# A minibinder for the anti-sigma F factor antagonist

We begin with a minibinder of 76 residues, built from three helices. How does it sit on its target? For now we cannot say, because the prediction finds no placement it can trust.

Starting design: MSAAERRRKRRLKKLIASALQKMANYYLNGGDELYERRHHHHHHHLSRAARARAKAINDEARRTFDKAKKEFFALD

The target is the anti-sigma F factor antagonist of Bacillota, or possibly one domain of it.

Target sequence: MWLEKKGEALIVRLEGELDHHYASKIKDGIDGAIMVGDVRKIIFDFSRVVFMDSSGIGTIIGRYKLMQAVGGSVCAFGMSKRLNKIIAMSGILKIITIYKTEQEATGGCG

Predicted structure:
């Protein structure tokens, strides 16, 4: 996991499988960055993510709820077509927009 | 892919969608333990029994999602 702050956007670069152990690290890292302040957008980089279990999904939704409480936003980019088939079957994409590229996410997340 | 496999894939899609909806409802309604660090007192008005039931529903939804997703991709 790699966190990169660009202005008021926190880019969360992820890789591999988002299991319960990794999900815990993501939650702690993001929550810490939000508590420092000045984070109005969370942008998840899924371009190197190959799998996501229920813990990974719950973490993403949980961070969405946290950001909504402070008037911020959450989006993502780079999700694989295979993984997106599963996520697109639900209403979760109405909560979080998935873009193709980082540039699109940075410009569109709002 | 056989007709039977196509029918199973459709059933798995429905199970996955339902499980994701239940998970989303749980986490959006303050079910994530990390939200408790930032919660306001009004979210604590759910009874202990109501919170336990909500967690049980989410736990079942998580198991359903993880299992159905693995089977879905095995057919893919």
């Amino acid at each position: 996991m790699w966190l990169e702050k660009k202005g008021e956007a926190l880019i969360v670069r992820l890789e591999g499988e988002l299991d319960h152990h990794y999900a815990s690290k993501i939650k702690d890292g993001i929550d810490g960055a939000i508590m420092v302040g000045d984070v109005r957008k969370i942008i998840f980089d899924f371009s190197r993510v190959v799998f996501m279990d229920s813990s990974g999904i719950g973490t993403i939704i949980g961070r969405y709820k946290l950001m909504q409480a402070v008037g911020g936003s959450v989006c993502a980019f780079g999700m694989s077509k295979r993984l997106n088939k599963i996520i697109a079957m639900s209403g979760i994409l109405k909560i979080i927009t998935i873009y193709k590229t980082e540039q699109e996410a940075t410009g569109g997340c709002g | 892919m056989s007709a039977a496999e196509r029918r199973r894939k459709r059933r798995l899609k429905k199970l996955i969608a339902s499980a994701l909806q239940k998970m989303a409802n749980y986490y959006l309604n303050g079910g994530d333990e990390l939200y408790e660090r930032r919660h306001h007192h009004h979210h604590h008005h759910l009874s202990r029994a109501a919170r336990a039931r909500a967690k049980a529903i989410n736990d079942e939804a998580r198991r359903t999602f993880d299992k159905a997703k693995k089977e879905f991709f095995a057919l893919d």

Every structure and outcome we discuss is computed, not measured, and real binding may differ. Each mutant is made from the current lead, the best design so far, and compared with it. Residues belong to the binder unless I call them the target's.

## The helices and a connecting loop

We start in helix 2 with E33->N, which ranks lower than the starting design. A negative charge gives way to a shorter, neutral amide. Neither version has a reliable position on the target, so no contact can explain the drop.

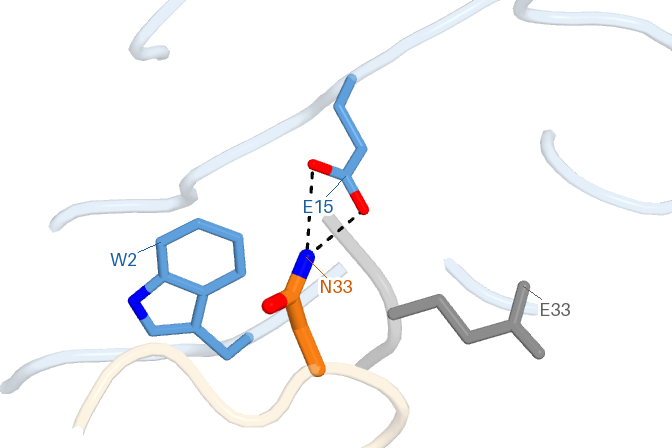
E33->N near target W2 and E15, with the old binder laid onto the new pose, the old side chain gray, the new one orange and target residues blue. These views use one predicted model apiece and draw its polar contacts as dashes; the text follows the consensus of the predictions, so the two can differ.

Close by, Y35->L leaves the ranking about where it was. An aromatic ring and its hydroxyl become a smaller aliphatic group, and the placement stays uncertain. We keep the tyrosine.

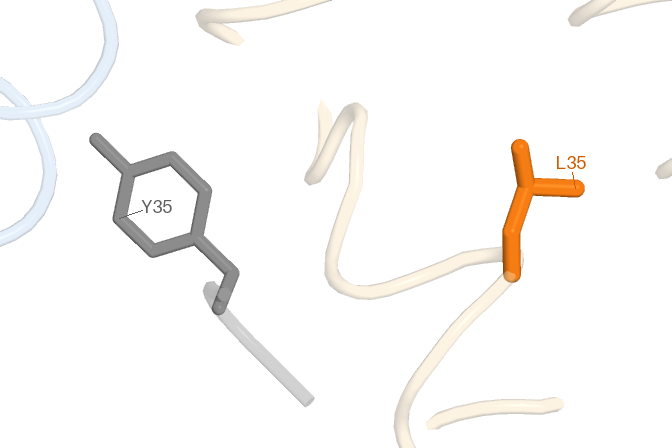
Y35->L, with the old binder laid onto the new pose and no target residue near enough to draw.

In helix 1, L20->I is predicted to be harmless, with no real gain. These side chains are equally large and differ in where they branch. The binder remains unsettled, and leucine stays.

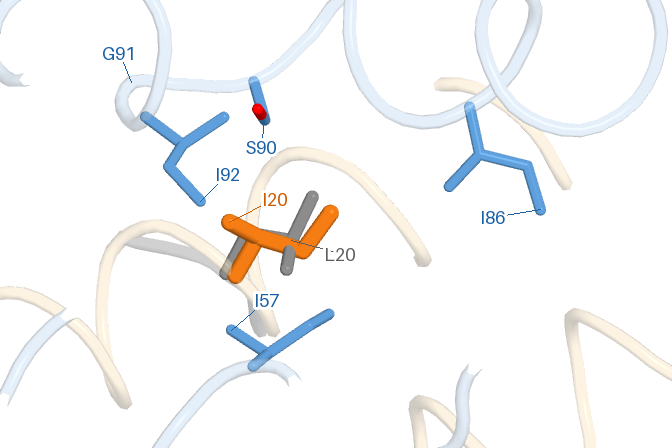
L20->I with target I57, I86, S90, G91 and I92.

Over in helix 3, F73->H comes out behind in the prediction. The ring becomes smaller and more polar, but without a dependable interface we cannot tell whether that is the cause.

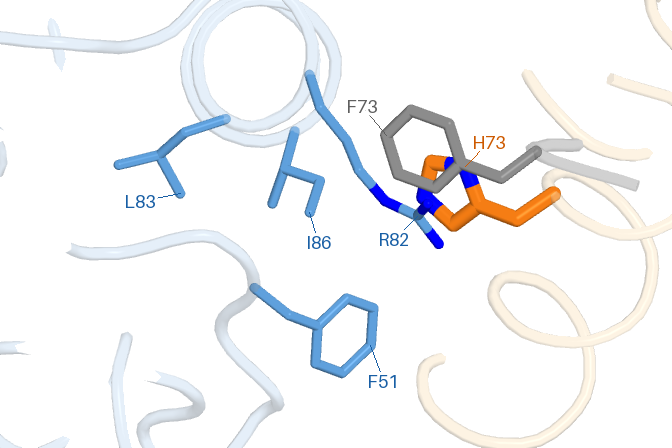
F73->H with target F51, R82, L83 and I86.

Next comes Q21->V/L28->Q/N29->R, all in helix 1, and this mutant is expected to be a weaker binder. It moves a hydrophobic side chain from position 28 to 21 and adds a positive charge. The pose is still unresolved, and we cannot blame any single replacement.

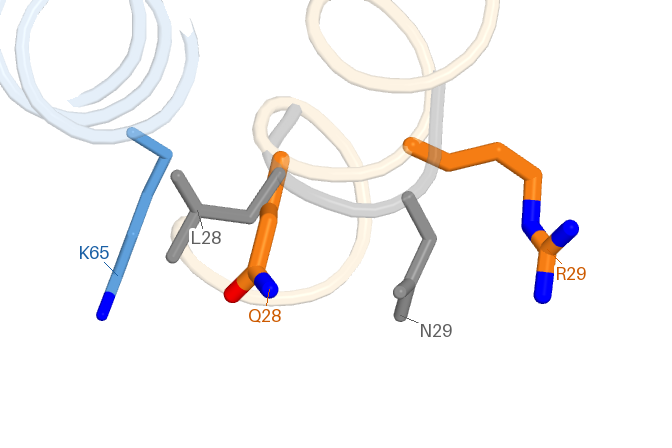
L28->Q/N29->R near target K65, with the old binder laid onto the new pose.

The combination I16->Y/Q21->L/H43->Q ranks lower too. Helix 1 gains a bulky ring and a leucine, while a loop histidine becomes an amide. Again, there are no trustworthy contacts to interpret.

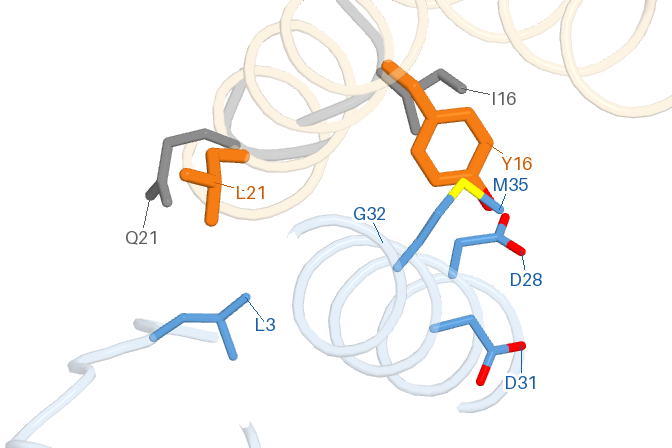
I16->Y/Q21->L near target L3, D28, D31, G32 and M35, with the old binder laid onto the new pose.

D66->W, in helix 3, is predicted to be harmful. A small acid becomes the largest aromatic side chain, yet all that extra surface brings no definite docking site.

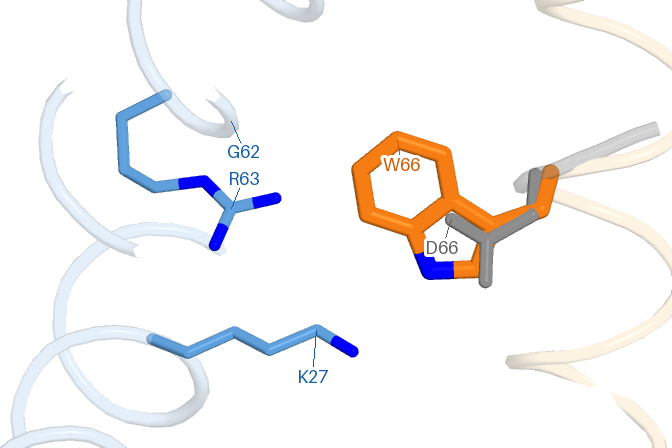
D66->W near target K27, G62 and R63, with the old binder laid onto the new pose.

Back in helix 2, L34->K falls behind in the prediction. Putting a charge in place of a leucine could disturb the binder's own packing, though that is only a guess while the complex is so uncertain.

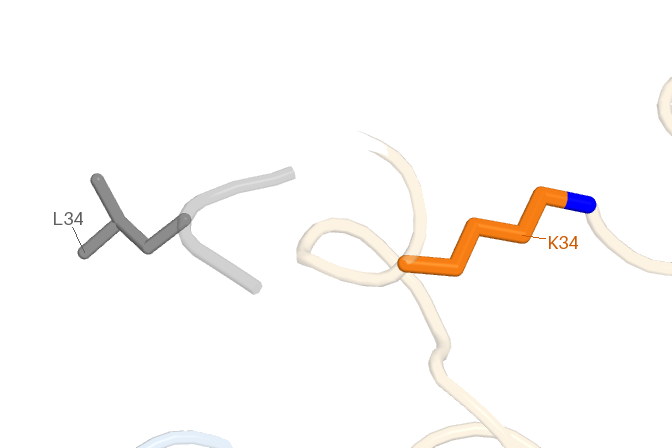
L34->K, with the old binder laid onto the new pose and no target residue near enough to draw.

## Along helices 1 and 3

The reverse exchange in helix 1, K13->L, also ranks lower. Here a flexible, charged side chain becomes a hydrophobic one, and the binder still finds no convincing place to sit. The starting design remains the current lead.

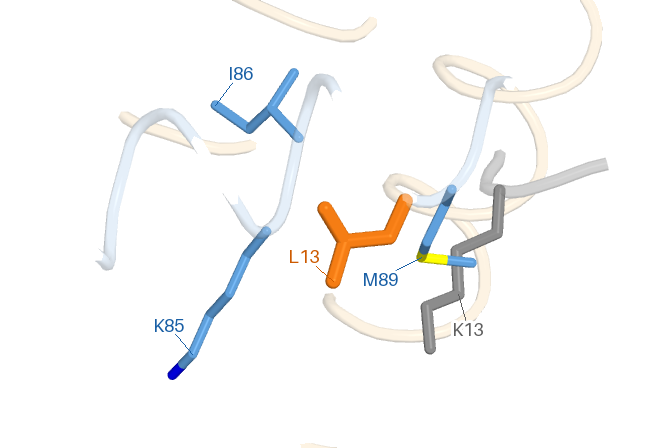
K13->L with target K85, I86 and M89.

Now take A24->I/K69->Q/F72->Y. This mutant comes out far ahead in the prediction and becomes the current lead. We finally have a credible pose to read. In helix 1, I24 nestles against target I61, G91 and I92. In helix 3, Q69 lies against target F51 and I86 and hydrogen bonds to the backbone of target M52, while Y72 rests on target M89.

Why might this work? Isoleucine offers more nonpolar surface than alanine to a hydrophobic patch. Glutamine can pack there without bringing lysine's charge, and its amide suits an exposed backbone group. Tyrosine keeps a ring for the methionine to lean on. All three replacements are carried forward, and since they arrive together, the credit is shared.

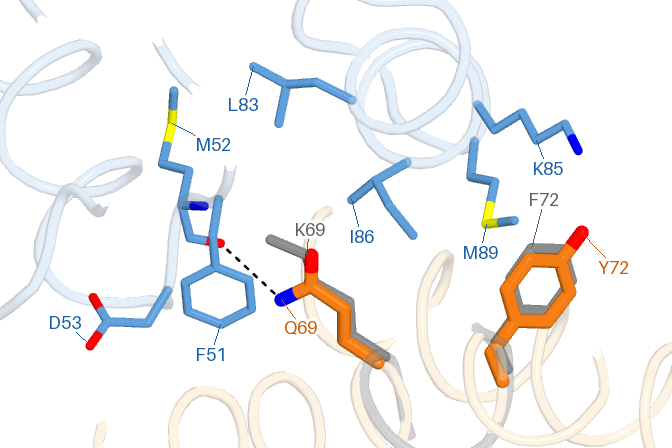
K69->Q/F72->Y with target F51, M52, D53, L83, K85, I86 and M89.

Staying in helix 3, F65->Q is expected to be a much weaker binder. In the current lead, the phenyl ring lies across target D53, S54, I57 and I86. With glutamine, the prediction loses confidence in the pose altogether. The likely reason is that a flexible polar side chain cannot cover those target isoleucines as a broad nonpolar ring does.

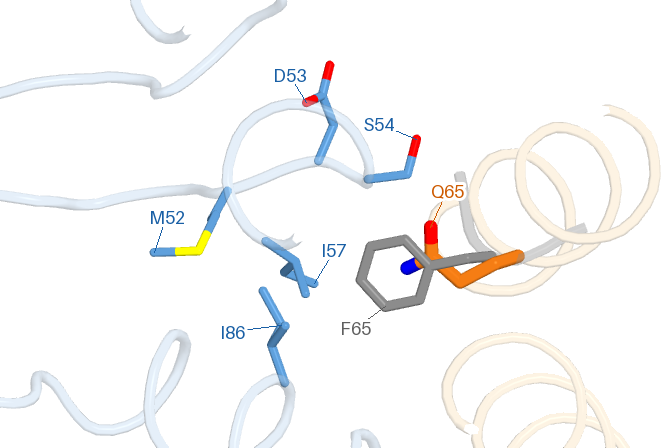
F65->Q with target M52, D53, S54, I57 and I86.

## Helix 2 and the patch around target M89

We return to E33->N, now in the current lead, and it ranks about the same. The glutamate only grazes target K65, and the asparagine makes no lasting contact, so there seems little to lose in this pose. The same replacement ranks lower in the starting design, a reminder that background matters. E33 stays.

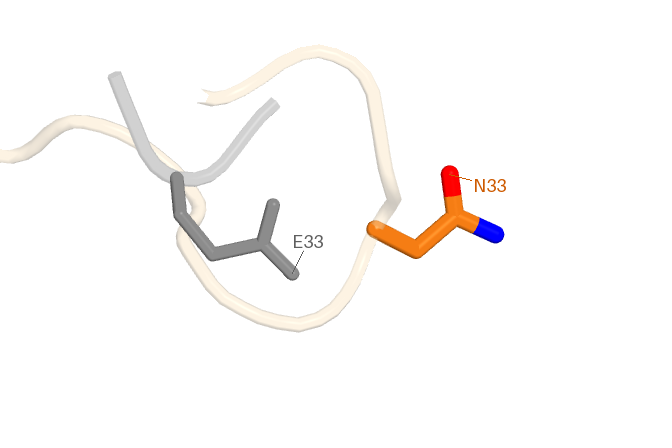
E33->N, with the old binder laid onto the new pose and no target residue near enough to draw.

In helix 1, K13->M is predicted to be harmful. Lysine leans on target M89, whereas methionine reaches target K85 and I86 as well. That sounds like a gain, but I16 and Y72 both lose their contact with target M89. The new side chain may be spreading at its neighbors' expense.

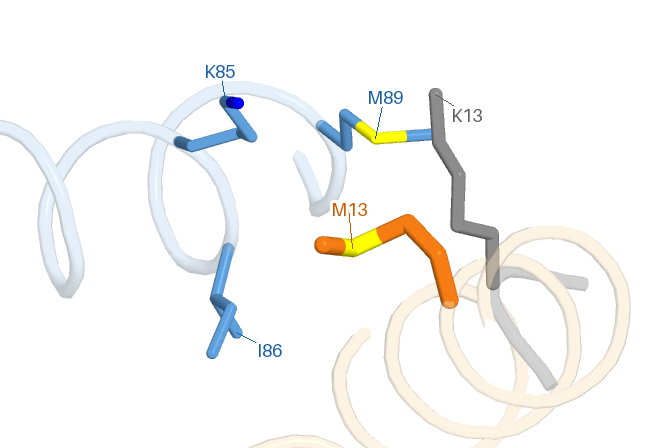
K13->M with target K85, I86 and M89.

What about K13->W? It ranks far lower. Tryptophan touches target K85 and M89, and elsewhere L20 picks up target M89 and K70 picks up target F51. However, Y72 leaves target M89 and L28 leaves target Y64. The bulky ring apparently shifts the fit as far away as the other end of helix 1.

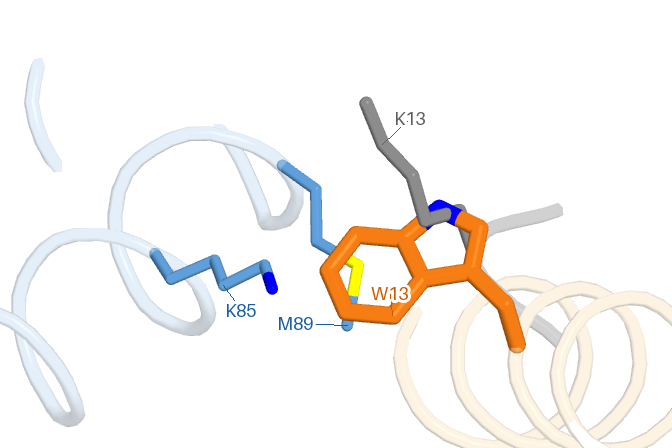
K13->W with target K85 and M89.

With K13->R, the prediction is essentially unchanged. Arginine rests on target M89 just as lysine does. Taken together, the variants suggest that this position suits a long, flexible chain whose charged tip can stay in water, since leucine, methionine and tryptophan all rank lower than lysine. We keep K13.

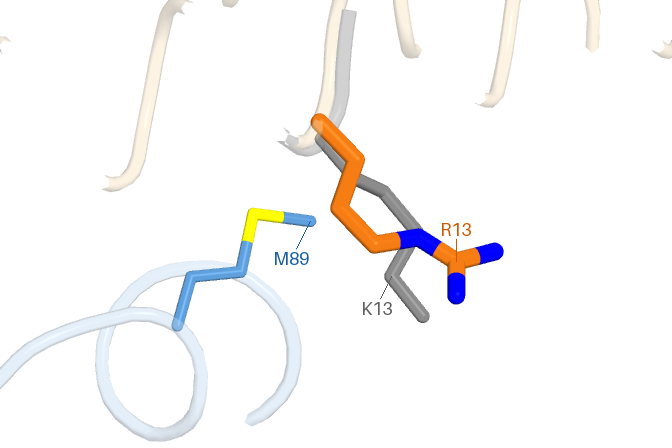
K13->R with target M89.

## Beside target S90 and G91

Further along helix 1, Q21->N is expected to be a stronger binder and takes over as the current lead. Glutamine merely brushes target G91. Asparagine, shorter by one methylene, sits against target S90 and hydrogen bonds to the backbone of target G91. Y72 also gains contact with target I86.

The shorter arm probably puts the amide at the right distance from that backbone. Valine and leucine cannot make such a side-chain bond, although we have seen them here only alongside other replacements and without a settled pose.

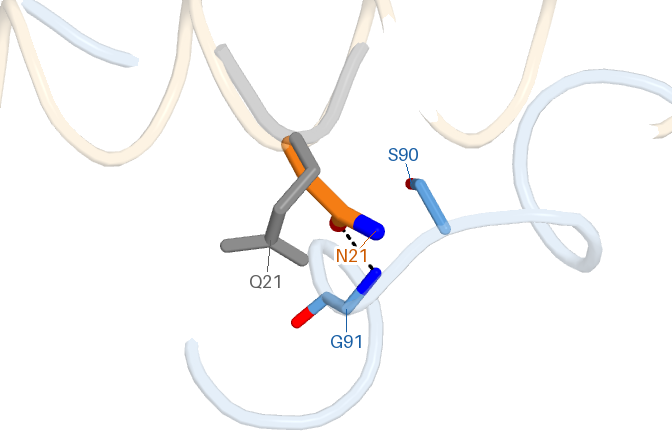
Q21->N with target S90 and G91.

## Helix 3, from target S54 to R82

F65->V comes out far behind in the prediction. Of the ring's partners, target D53, S54, I57 and I86, valine keeps only the serine. The surroundings rearrange: L20 gains target M89 and F73 gains target F51 and K85, but I16 and L20 lose target I86, and A17 loses target M89. Set this beside the glutamine mutant, and position 65 appears to need both size and nonpolar character.

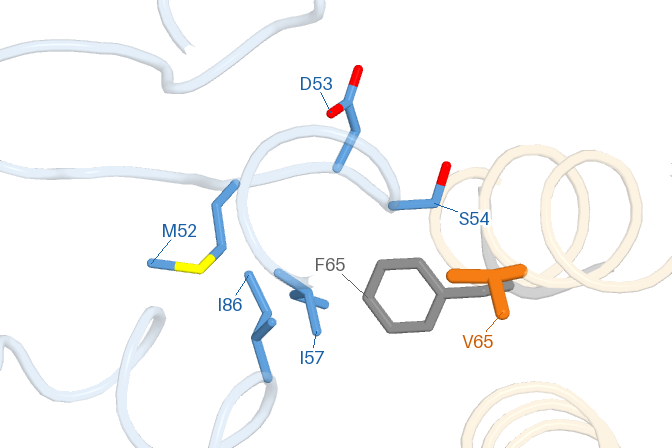
F65->V with target M52, D53, S54, I57 and I86.

Next door, D66->A ranks far lower. The aspartate sits close to target D53, so you might expect some relief from removing its charge. But it also presses against target S54 and hydrogen bonds to both its side chain and its backbone. Alanine cannot make those bonds, and the pose becomes unreliable. They seem to be worth more than the repulsion costs. The earlier tryptophan also lacks a carboxylate, though it comes from a design with no settled interface.

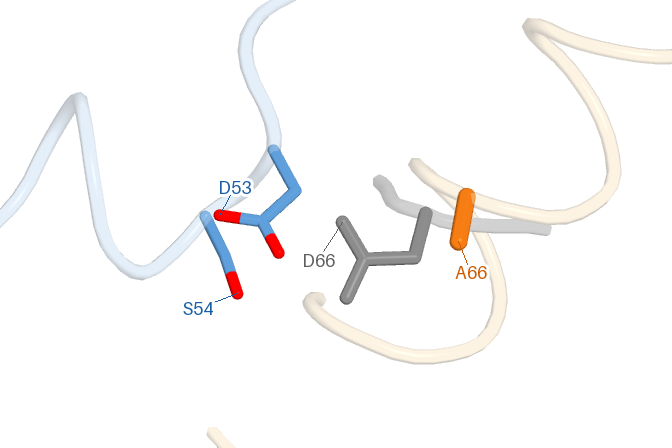
D66->A with target D53 and S54.

Near the end of the helix, F73->L is predicted to be helpful and becomes the current lead. Phenylalanine contacts target R82 and I86. Leucine keeps both, adds target F51, and makes a hydrogen bond from its own backbone to target R82. Elsewhere, E33 forms a salt bridge with target R63 and Y72 meets target K85, while L20 loses target I86.

A compact aliphatic side chain may let this end of the helix settle more snugly. Simply shrinking the residue may not be enough, since the more polar histidine ranks lower than phenylalanine in the starting design.

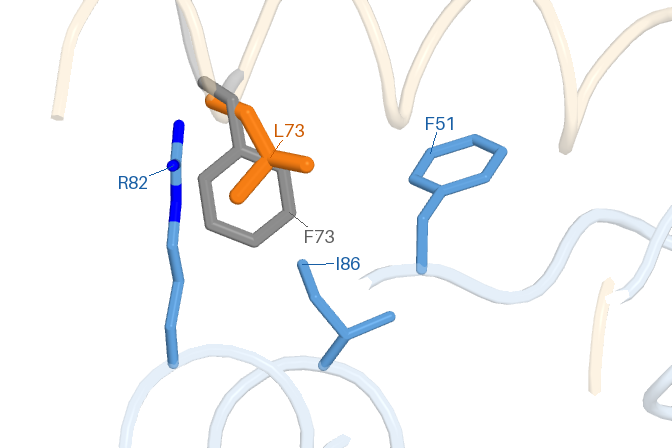
F73->L with target F51, R82 and I86.

## The interface as a whole

That mutant is our best design overall. It carries Q21->N/A24->I/K69->Q/F72->Y/F73->L, ranks far higher than the start, and has a confidently predicted interface.

Final design: MSAAERRRKRRLKKLIASALNKMINYYLNGGDELYERRHHHHHHHLSRAARARAKAINDEARRTFDKAQKEYLALD

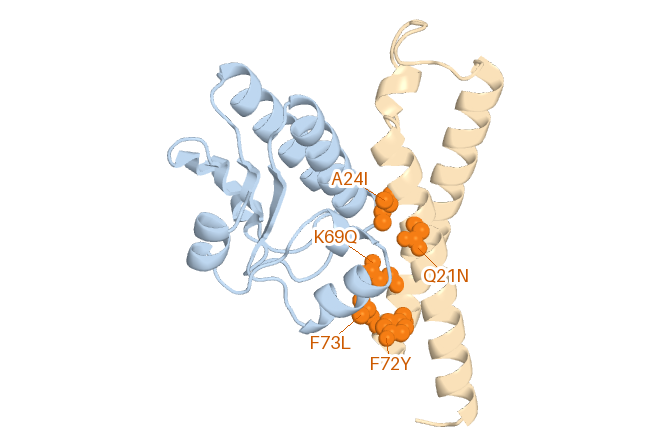
The final complex, with the target pale blue, the binder pale orange and the side chains that differ from the start shown as orange spheres.

So what does this target want? The predictions favor a hydrophobic face shared between helices 1 and 3. From helix 1, I16 and A17 meet the target's I86 and M89 patch, while L20, M23, I24, Y27 and L28 cover the surface around target I57, I61, Y64, I92 and I95. Most of that evidence comes from the pose, as these positions are not individually tested in the docked design. From helix 3, the predictions favor a large nonpolar ring at 65 over target I57 and I86, and leucine at 73 by target F51. Y72 adds a ring against target M89.

Around that face, they favor polar groups of the right reach: asparagine at 21 for the backbone of target G91, and aspartate at 66 for target S54. The modelled pose also has Q69 bonding to the backbone of target M52, R62 bonding to target S54 and S55, and salt bridges from E33 to target R63 and from D76 to target K85. At 13, lysine or arginine serves.

The predictions argue against a small or polar side chain at 65, a hydrophobic one at 13, and giving up the hydrogen bonds at 66 to escape a nearby like charge. On this surface, they favor a new contact when it leaves most of the neighboring ones in place.